Mutations in a minibinder designed against a WYL domain-containing protein

The starting design is an 89-residue, lysine-rich minibinder that rests two helices against a WYL domain-containing protein from Chloroflexota. All structures and effects described here come from comparing computed models, and none has been measured.

Target sequence: MEYQAYLLRLIGDQMNLPPLQKVALQPGISSVYRLTVRYHDRRAFDSVATARRFGRSQPTLEIVYRGLFDHRPLMLTLESARYEAFALALQKLRFDQLKDQPDLPTHGTDLWLLERAAGSFIKSLILSPELAKGSYTDLIEAIRTHIPEMLREVKA

Starting binder sequence: MKKKKKKKKKKKKLLKRKKKLAKIMRKLKKKFKVVSKLRKAVEKKFKKSKSKKLRKKIKRLKKIMNALVQRQMITDRKMTRIDREIKKL

Predicted structure:
């Protein structure tokens, strides 16, 4: 799993994105979430979506596409209820205790990196949507149900 | 009949190129594992001594690991492109 972790983190590094832990340390920030999507066959641009809420303001989603728009983010607003429902869904799934999906190949499948940070806490989890079973399917459905914009494709 | 033979010949050339790339990929994966083991060993020593020399070595090893990941990504993209060309035949 170390290769897949380095691959997925390299995507964010190439976009000069701040580490999620630094985002979570900003005053007034609650839990923040980030999804990194890597398309193995390059049918779409790899993407990094960061969802956060500052204080009681409307939550935002920031999406950066690797190699597109000079890495200028697409900024979206989210309804607070959707952000809160997503947070609750991950809590009910015990996301903080879930391990990376086992037996993932290094190549030939899409890879997702899902991260949660709150204060000094950071949790990451790697999965492949094509190979997902059980709890990993439930995680995918939580994203699709509450913040499907994290999965917005821009075709290559 | 001649078009079918030409497609078969082109497919054979593409598969030969893919096999060469797969060999490169195996070497890159082995090197990544070796560098990763060394980095972990140096990190264990750094936890005890907090040496600036060890910190610099960890940074250097992480840079090598990133370079090896980039080389694997490039090789994989070339192999994927070959698979697409074969599918078109």
């Amino acid at each position: 799993m170390e290769y897949q972790a380095y691959l997925l983190r390299l995507i964010g590094d190439q976009m000069n994105l701040p580490p999620l832990q630094k985002v979570a340390l900003q005053p007034g920030i609650s839990s923040v979430y980030r999804l990194t999507v890597r398309y193995h066959d390059r049918r779409a641009f790899d993407s990094v979506a960061t969802a956060r809420r500052f204080g009681r303001s409307q939550p935002t989603l920031e999406i950066v596409y690797r190699g597109l728009f000079d890495h200028r983010p697409l900024m979206l607003t989210l309804e607070s209820a959707r952000y809160e429902a997503f947070a609750l869904a991950l809590q009910k799934l015990r996301f903080d205790q879930l391990k990376d999906q086992p037996d993932l190949p290094t190549h030939g499948t899409d890879l997702w990196l899902l991260e949660r940070a709150a204060g000094s806490f950071i949790k990451s989890l790697i999965l492949s949507p094509e190979l997902a079973k059980g709890s990993y399917t439930d995680l995918i459905e939580a994203i699709r149900t509450h913040i499907p914009e994290m999965l917005r494709e821009v075709k290559a | 009949m001649k078009k079918k033979k030409k497609k078969k010949k082109k497919k054979k050339k593409l598969l030969k190129r893919k096999k060469k790339l797969a060999k490169i990929m195996r070497k890159l994966k082995k090197k990544f594992k070796v560098v990763s083991k060394l980095r972990k060993a140096v990190e264990k020593k750094f936890k005890k001594s907090k040496s600036k020399k060890l910190r610099k070595k960890i940074k250097r090893l992480k840079k090598i690991m990133n370079a090896l990941v980039q080389r694997q990504m490039i090789t994989d993209r070339k192999m994927t492109r070959i698979d697409r060309e074969i599918k078109k035949l």

Binder helix 1 places F32 against target E2, Y3 and Y6, and reaches target T106 and H107 through K29 and M25. Helix 2 lays M65, N66, V69, Q70, Q72 and M73 along the target helix bearing Y3, Y6, L7 and L10. It then passes charged target residues, including R38, D41 and R42. Each mutant is built on and compared with the reference, the best design so far.

Mutant 1. V69Y is predicted to impair binding severely. Binder V69 nestles among target Y3, Y6, L7 and L10, whereas the tyrosine mutant has no reliable pose. A large ring probably cannot fit this hydrophobic site.

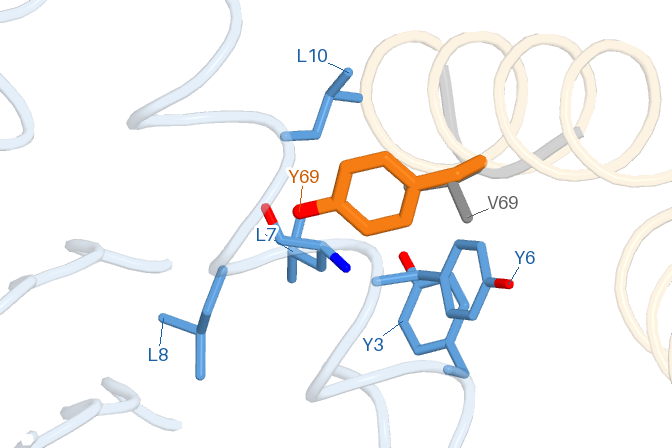
V69Y overlaid on the earlier pose near target Y3, Y6, L7 and L10, with the old side chain gray, the new one orange and target residues blue. The close-ups each come from a single predicted structure, whose polar contacts are dashed; the discussion ignores those that don't recur across predictions.

Mutant 2. R84Y is predicted to impair binding. Binder R84 donates a hydrogen bond to the backbone of target D41, and with tyrosine the model cannot place the binder with confidence. Losing a flexible, positive side chain beside an acidic residue may be the cause.

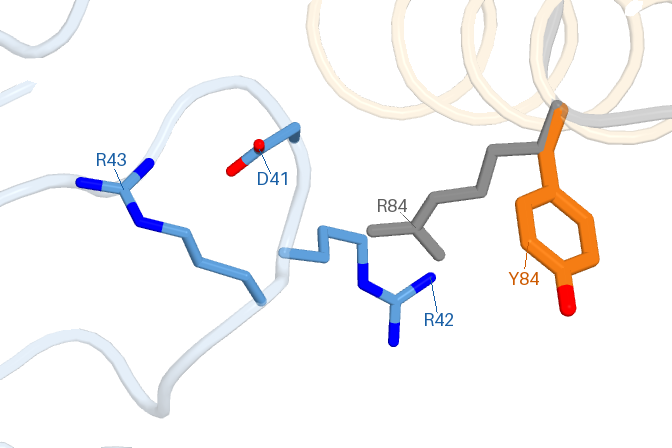
R84Y overlaid on the earlier pose, with target D41, R42 and R43.

Mutant 3. Together, M73F and R84L are predicted to impair binding. They replace the methionine lying against target L7 and the arginine bonded to target D41. No dependable pose results, and the cost cannot be divided between the two mutations.

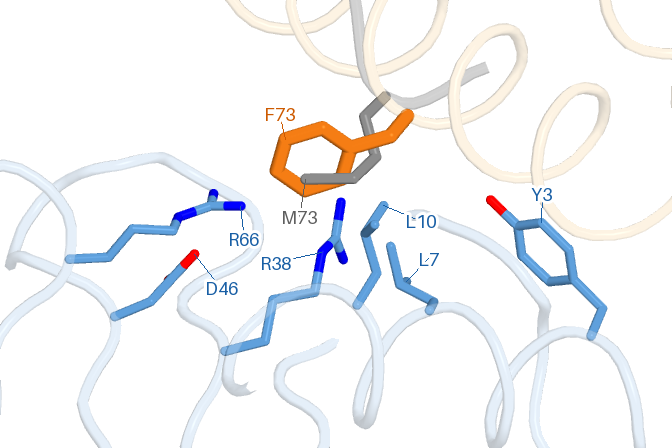
M73F with target L7, L10, R38 and R66.

Mutant 4. K62R leaves predicted binding essentially unchanged. Both side chains only graze target Y6, so exchanging one long, positive residue for another seems to matter little at this edge of the interface.

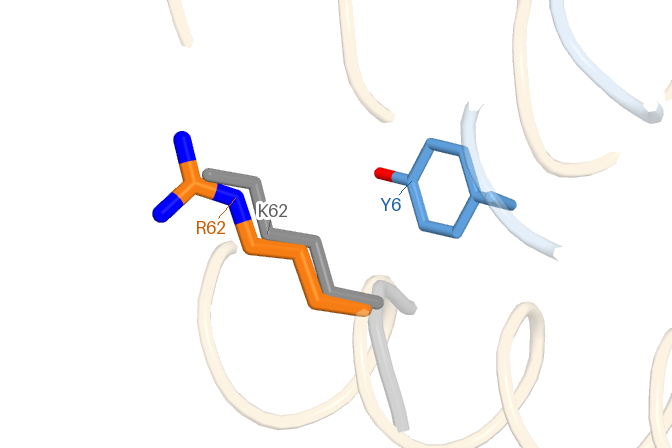
K62R beside target Y6.

Mutant 5. R84K has no appreciable effect on predicted binding. The lysine gives up the backbone hydrogen bond and only brushes target D41. Set beside mutant 2, this suggests that a flexible, positive side chain matters more here than that particular bond.

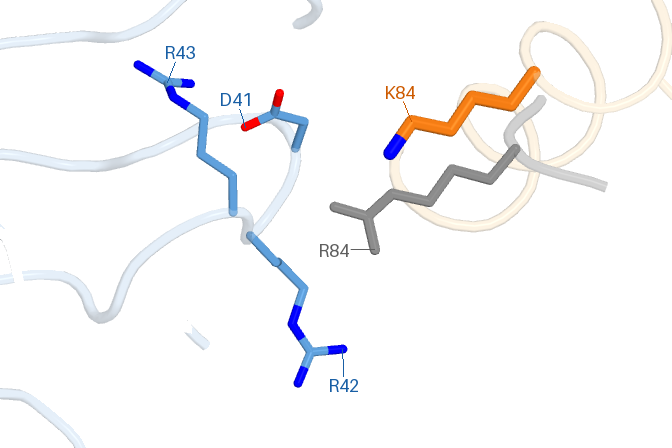
R84K with target D41, R42 and R43.

Mutant 6. Q72D is predicted to improve binding and becomes the reference. Binder Q72 simply rests against target Y3, while aspartate keeps that contact and adds a hydrogen bond. A carboxylate is a good acceptor for a tyrosine hydroxyl, which plausibly explains the gain. Elsewhere, binder K29 settles against target T106, and binder D76 loses contact with target H107.

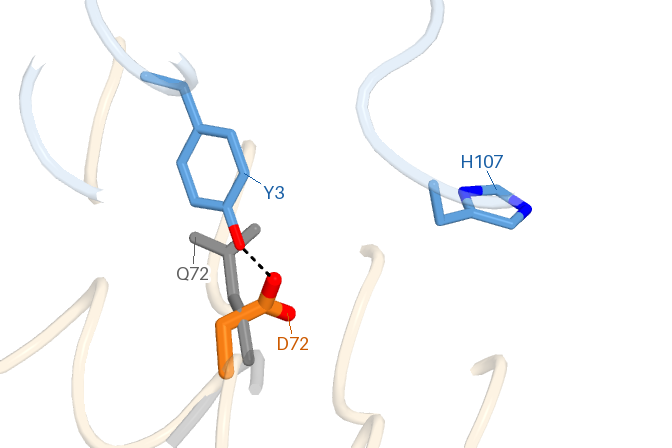
Q72D with target Y3 and H107.

Mutant 7. K62F is predicted to impair binding sharply, and the pose becomes uncertain. The slight contact between binder K62 and target Y6 does not explain so large a loss. Since arginine is tolerated, the position may need charge or flexibility.

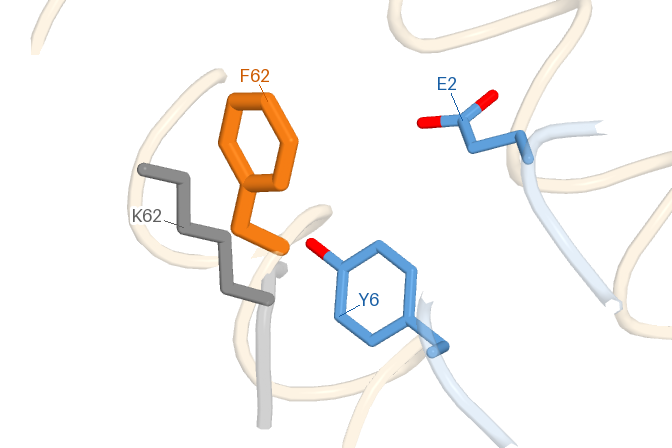
K62F with target E2 and Y6.

Mutant 8. N66Y is about neutral for predicted binding. The tyrosine retains the asparagine's contact with target Y6 and extends to target L10. Other contacts shift, with binder D72 no longer packing against target Y3 and binder R77 leaving target R42, so gains and losses may cancel.

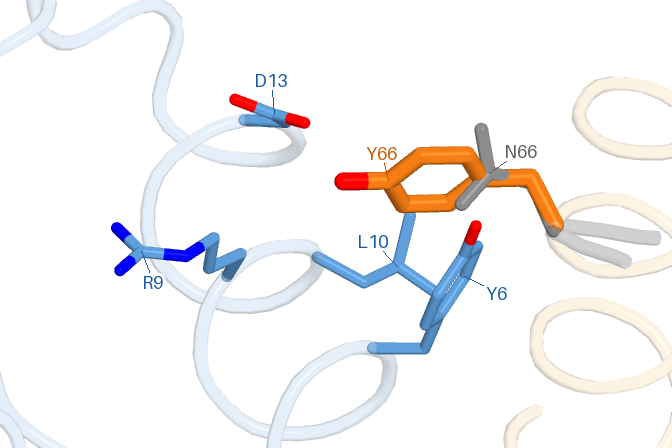
N66Y with target Y6, R9, L10 and D13.

Mutant 9. R77F is predicted to improve binding greatly and joins Q72D in the reference. Binder R77 sits close to the like charges of target R42 and R66. Phenylalanine lies against target D41 and R42 instead, probably relieving repulsion while offering a flat face to the arginine. Binder N66 also gains a hydrogen bond to target Y6, and binder N66 and V69 take over from Q70 in contacting target L10.

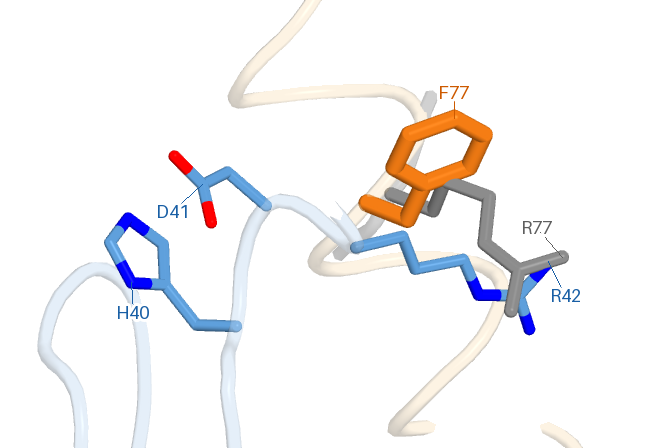
R77F with the old binder overlaid on the new pose, beside target H40, D41 and R42.

Mutant 10. The pair K29I and F32W is predicted to improve binding, and both are carried forward. Binder K29 contacts only target T106, whereas isoleucine also reaches target Y3 and H107. Tryptophan covers the same target E2, Y3 and Y6 as phenylalanine, with a broader ring. Fuller hydrophobic packing is a likely reason, though neither mutation is tested alone.

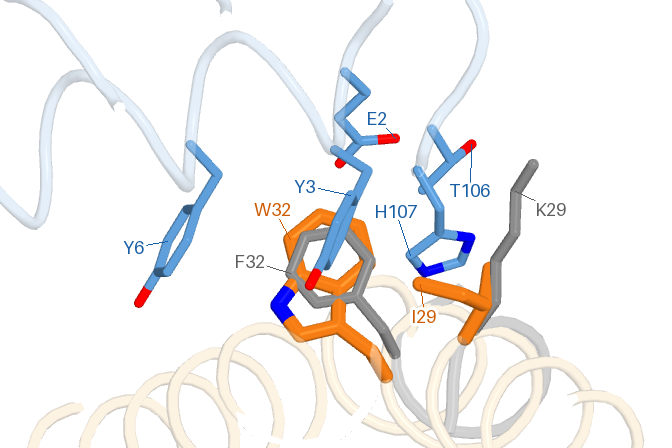
K29I and F32W with target E2, Y3, Y6, T106 and H107.

Mutant 11. V69I with T80I is predicted to impair binding. Binder I69 meets the same target residues as valine, while I80 keeps target D41 but loses H40. Binder R84 regains its backbone hydrogen bond, but D76 loses one to target G108, and D72 and F77 lose packing against target Y3 and D41, respectively. Extra bulk at either position may nudge helix 2 out of place.

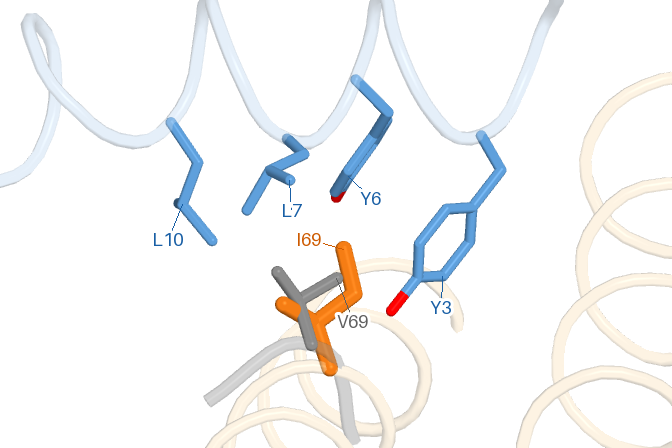
V69I with target Y3, Y6, L7 and L10.

Mutant 12. M65F is predicted to impair binding heavily. Binder M65 lies against target Y6, and the mutant yields no trustworthy pose. A rigid ring may be unable to adapt to that tyrosine as methionine does.

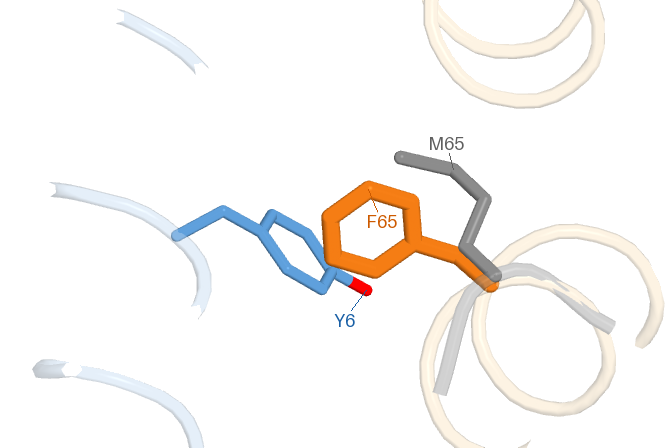
M65F overlaid on the earlier pose, beside target Y6.

Mutant 13. Combining M25I and D76S is predicted to impair binding. Binder I25 preserves the methionine's contact with target H107. Binder D76 forms a salt bridge with target R38, packs against H107 and hydrogen bonds to the G108 backbone, whereas serine scarcely reaches R38 or H107. Packing by binder D72, M73 and F77 also thins. The lost aspartate is the likelier cause, but it is not isolated.

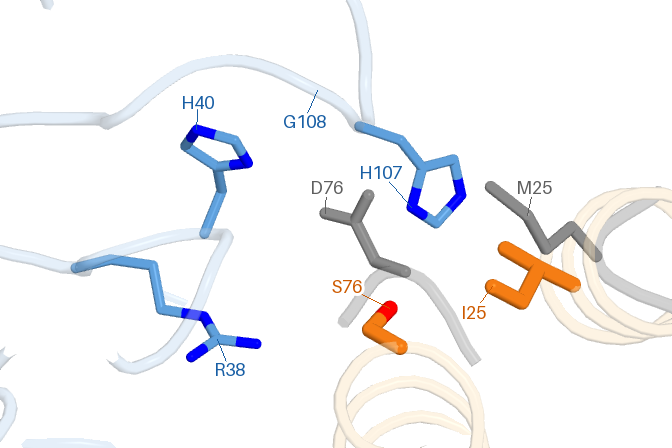
M25I and D76S with target R38, H40, H107 and G108.

Mutant 14. N66L plus F77Y is predicted to impair binding substantially. Binder L66 still touches target Y6 but loses both the hydrogen bond to it and the contact with L10. Binder Y77 keeps target R42 but leaves D41. Further losses affect binder I29, M73 and D76, suggesting a wider shift that either mutation could cause.

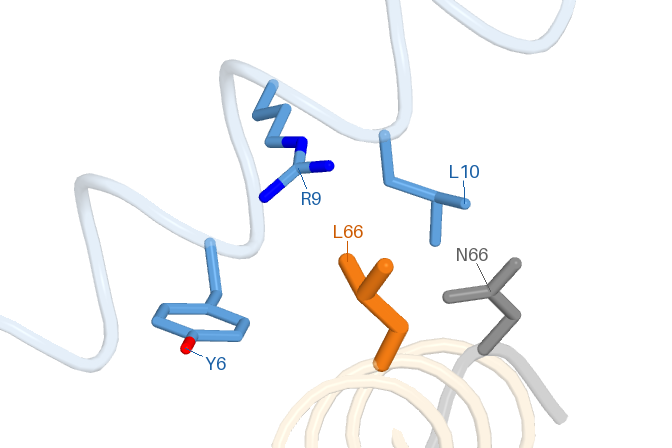
N66L with target Y6, R9 and L10.

Mutant 15. M65R and D76N together are predicted to impair binding severely, leaving the pose unresolved. The first puts a charge where methionine meets target Y6, and the second removes the charge that pairs with target R38. Either could be responsible.

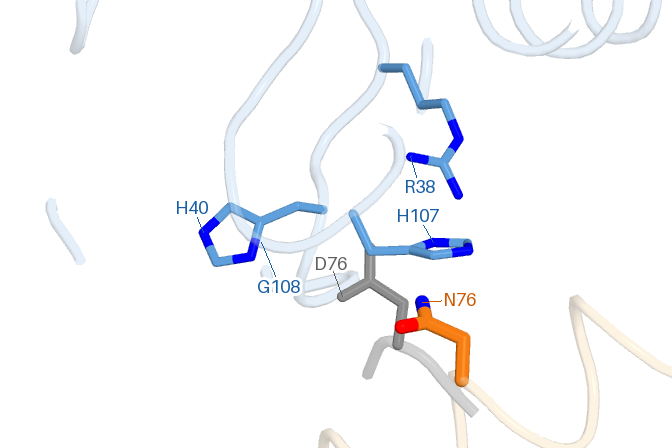
D76N with target R38, H40, H107 and G108.

The best design overall is mutant 10, which carries K29I, F32W, Q72D and R77F. Its interface is modelled with confidence, and its predicted binding is greatly improved over the start.

Final binder sequence: MKKKKKKKKKKKKLLKRKKKLAKIMRKLIKKWKVVSKLRKAVEKKFKKSKSKKLRKKIKRLKKIMNALVQRDMITDFKMTRIDREIKKL

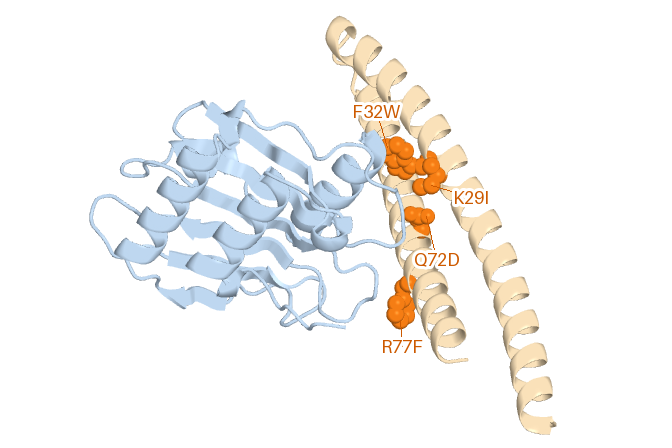
The final complex, with the target pale blue, the binder pale orange and side chains that differ from the start as orange spheres.

The predictions favor closely fitted hydrophobic side chains over target Y3, Y6, L7 and L10: a small valine at binder position 69, methionines at 65 and 73, and isoleucine at 29 together with tryptophan at 32. Polar partners surround this core. Binder D72 hydrogen bonds to target Y3 and H107, N66 hydrogen bonds to target Y6, D76 pairs with target R38, and S36 and K40 engage target E2. Beside target D41 and R42, the models prefer phenylalanine to arginine at binder position 77, and a positive residue at 84.

The predictions argue against the aromatic rings tried at binder positions 62, 65, 69 and 84, and against positive charge facing target R42 and R66. Removing the acid at binder position 76 also looks unfavorable, although that evidence comes only from double mutants.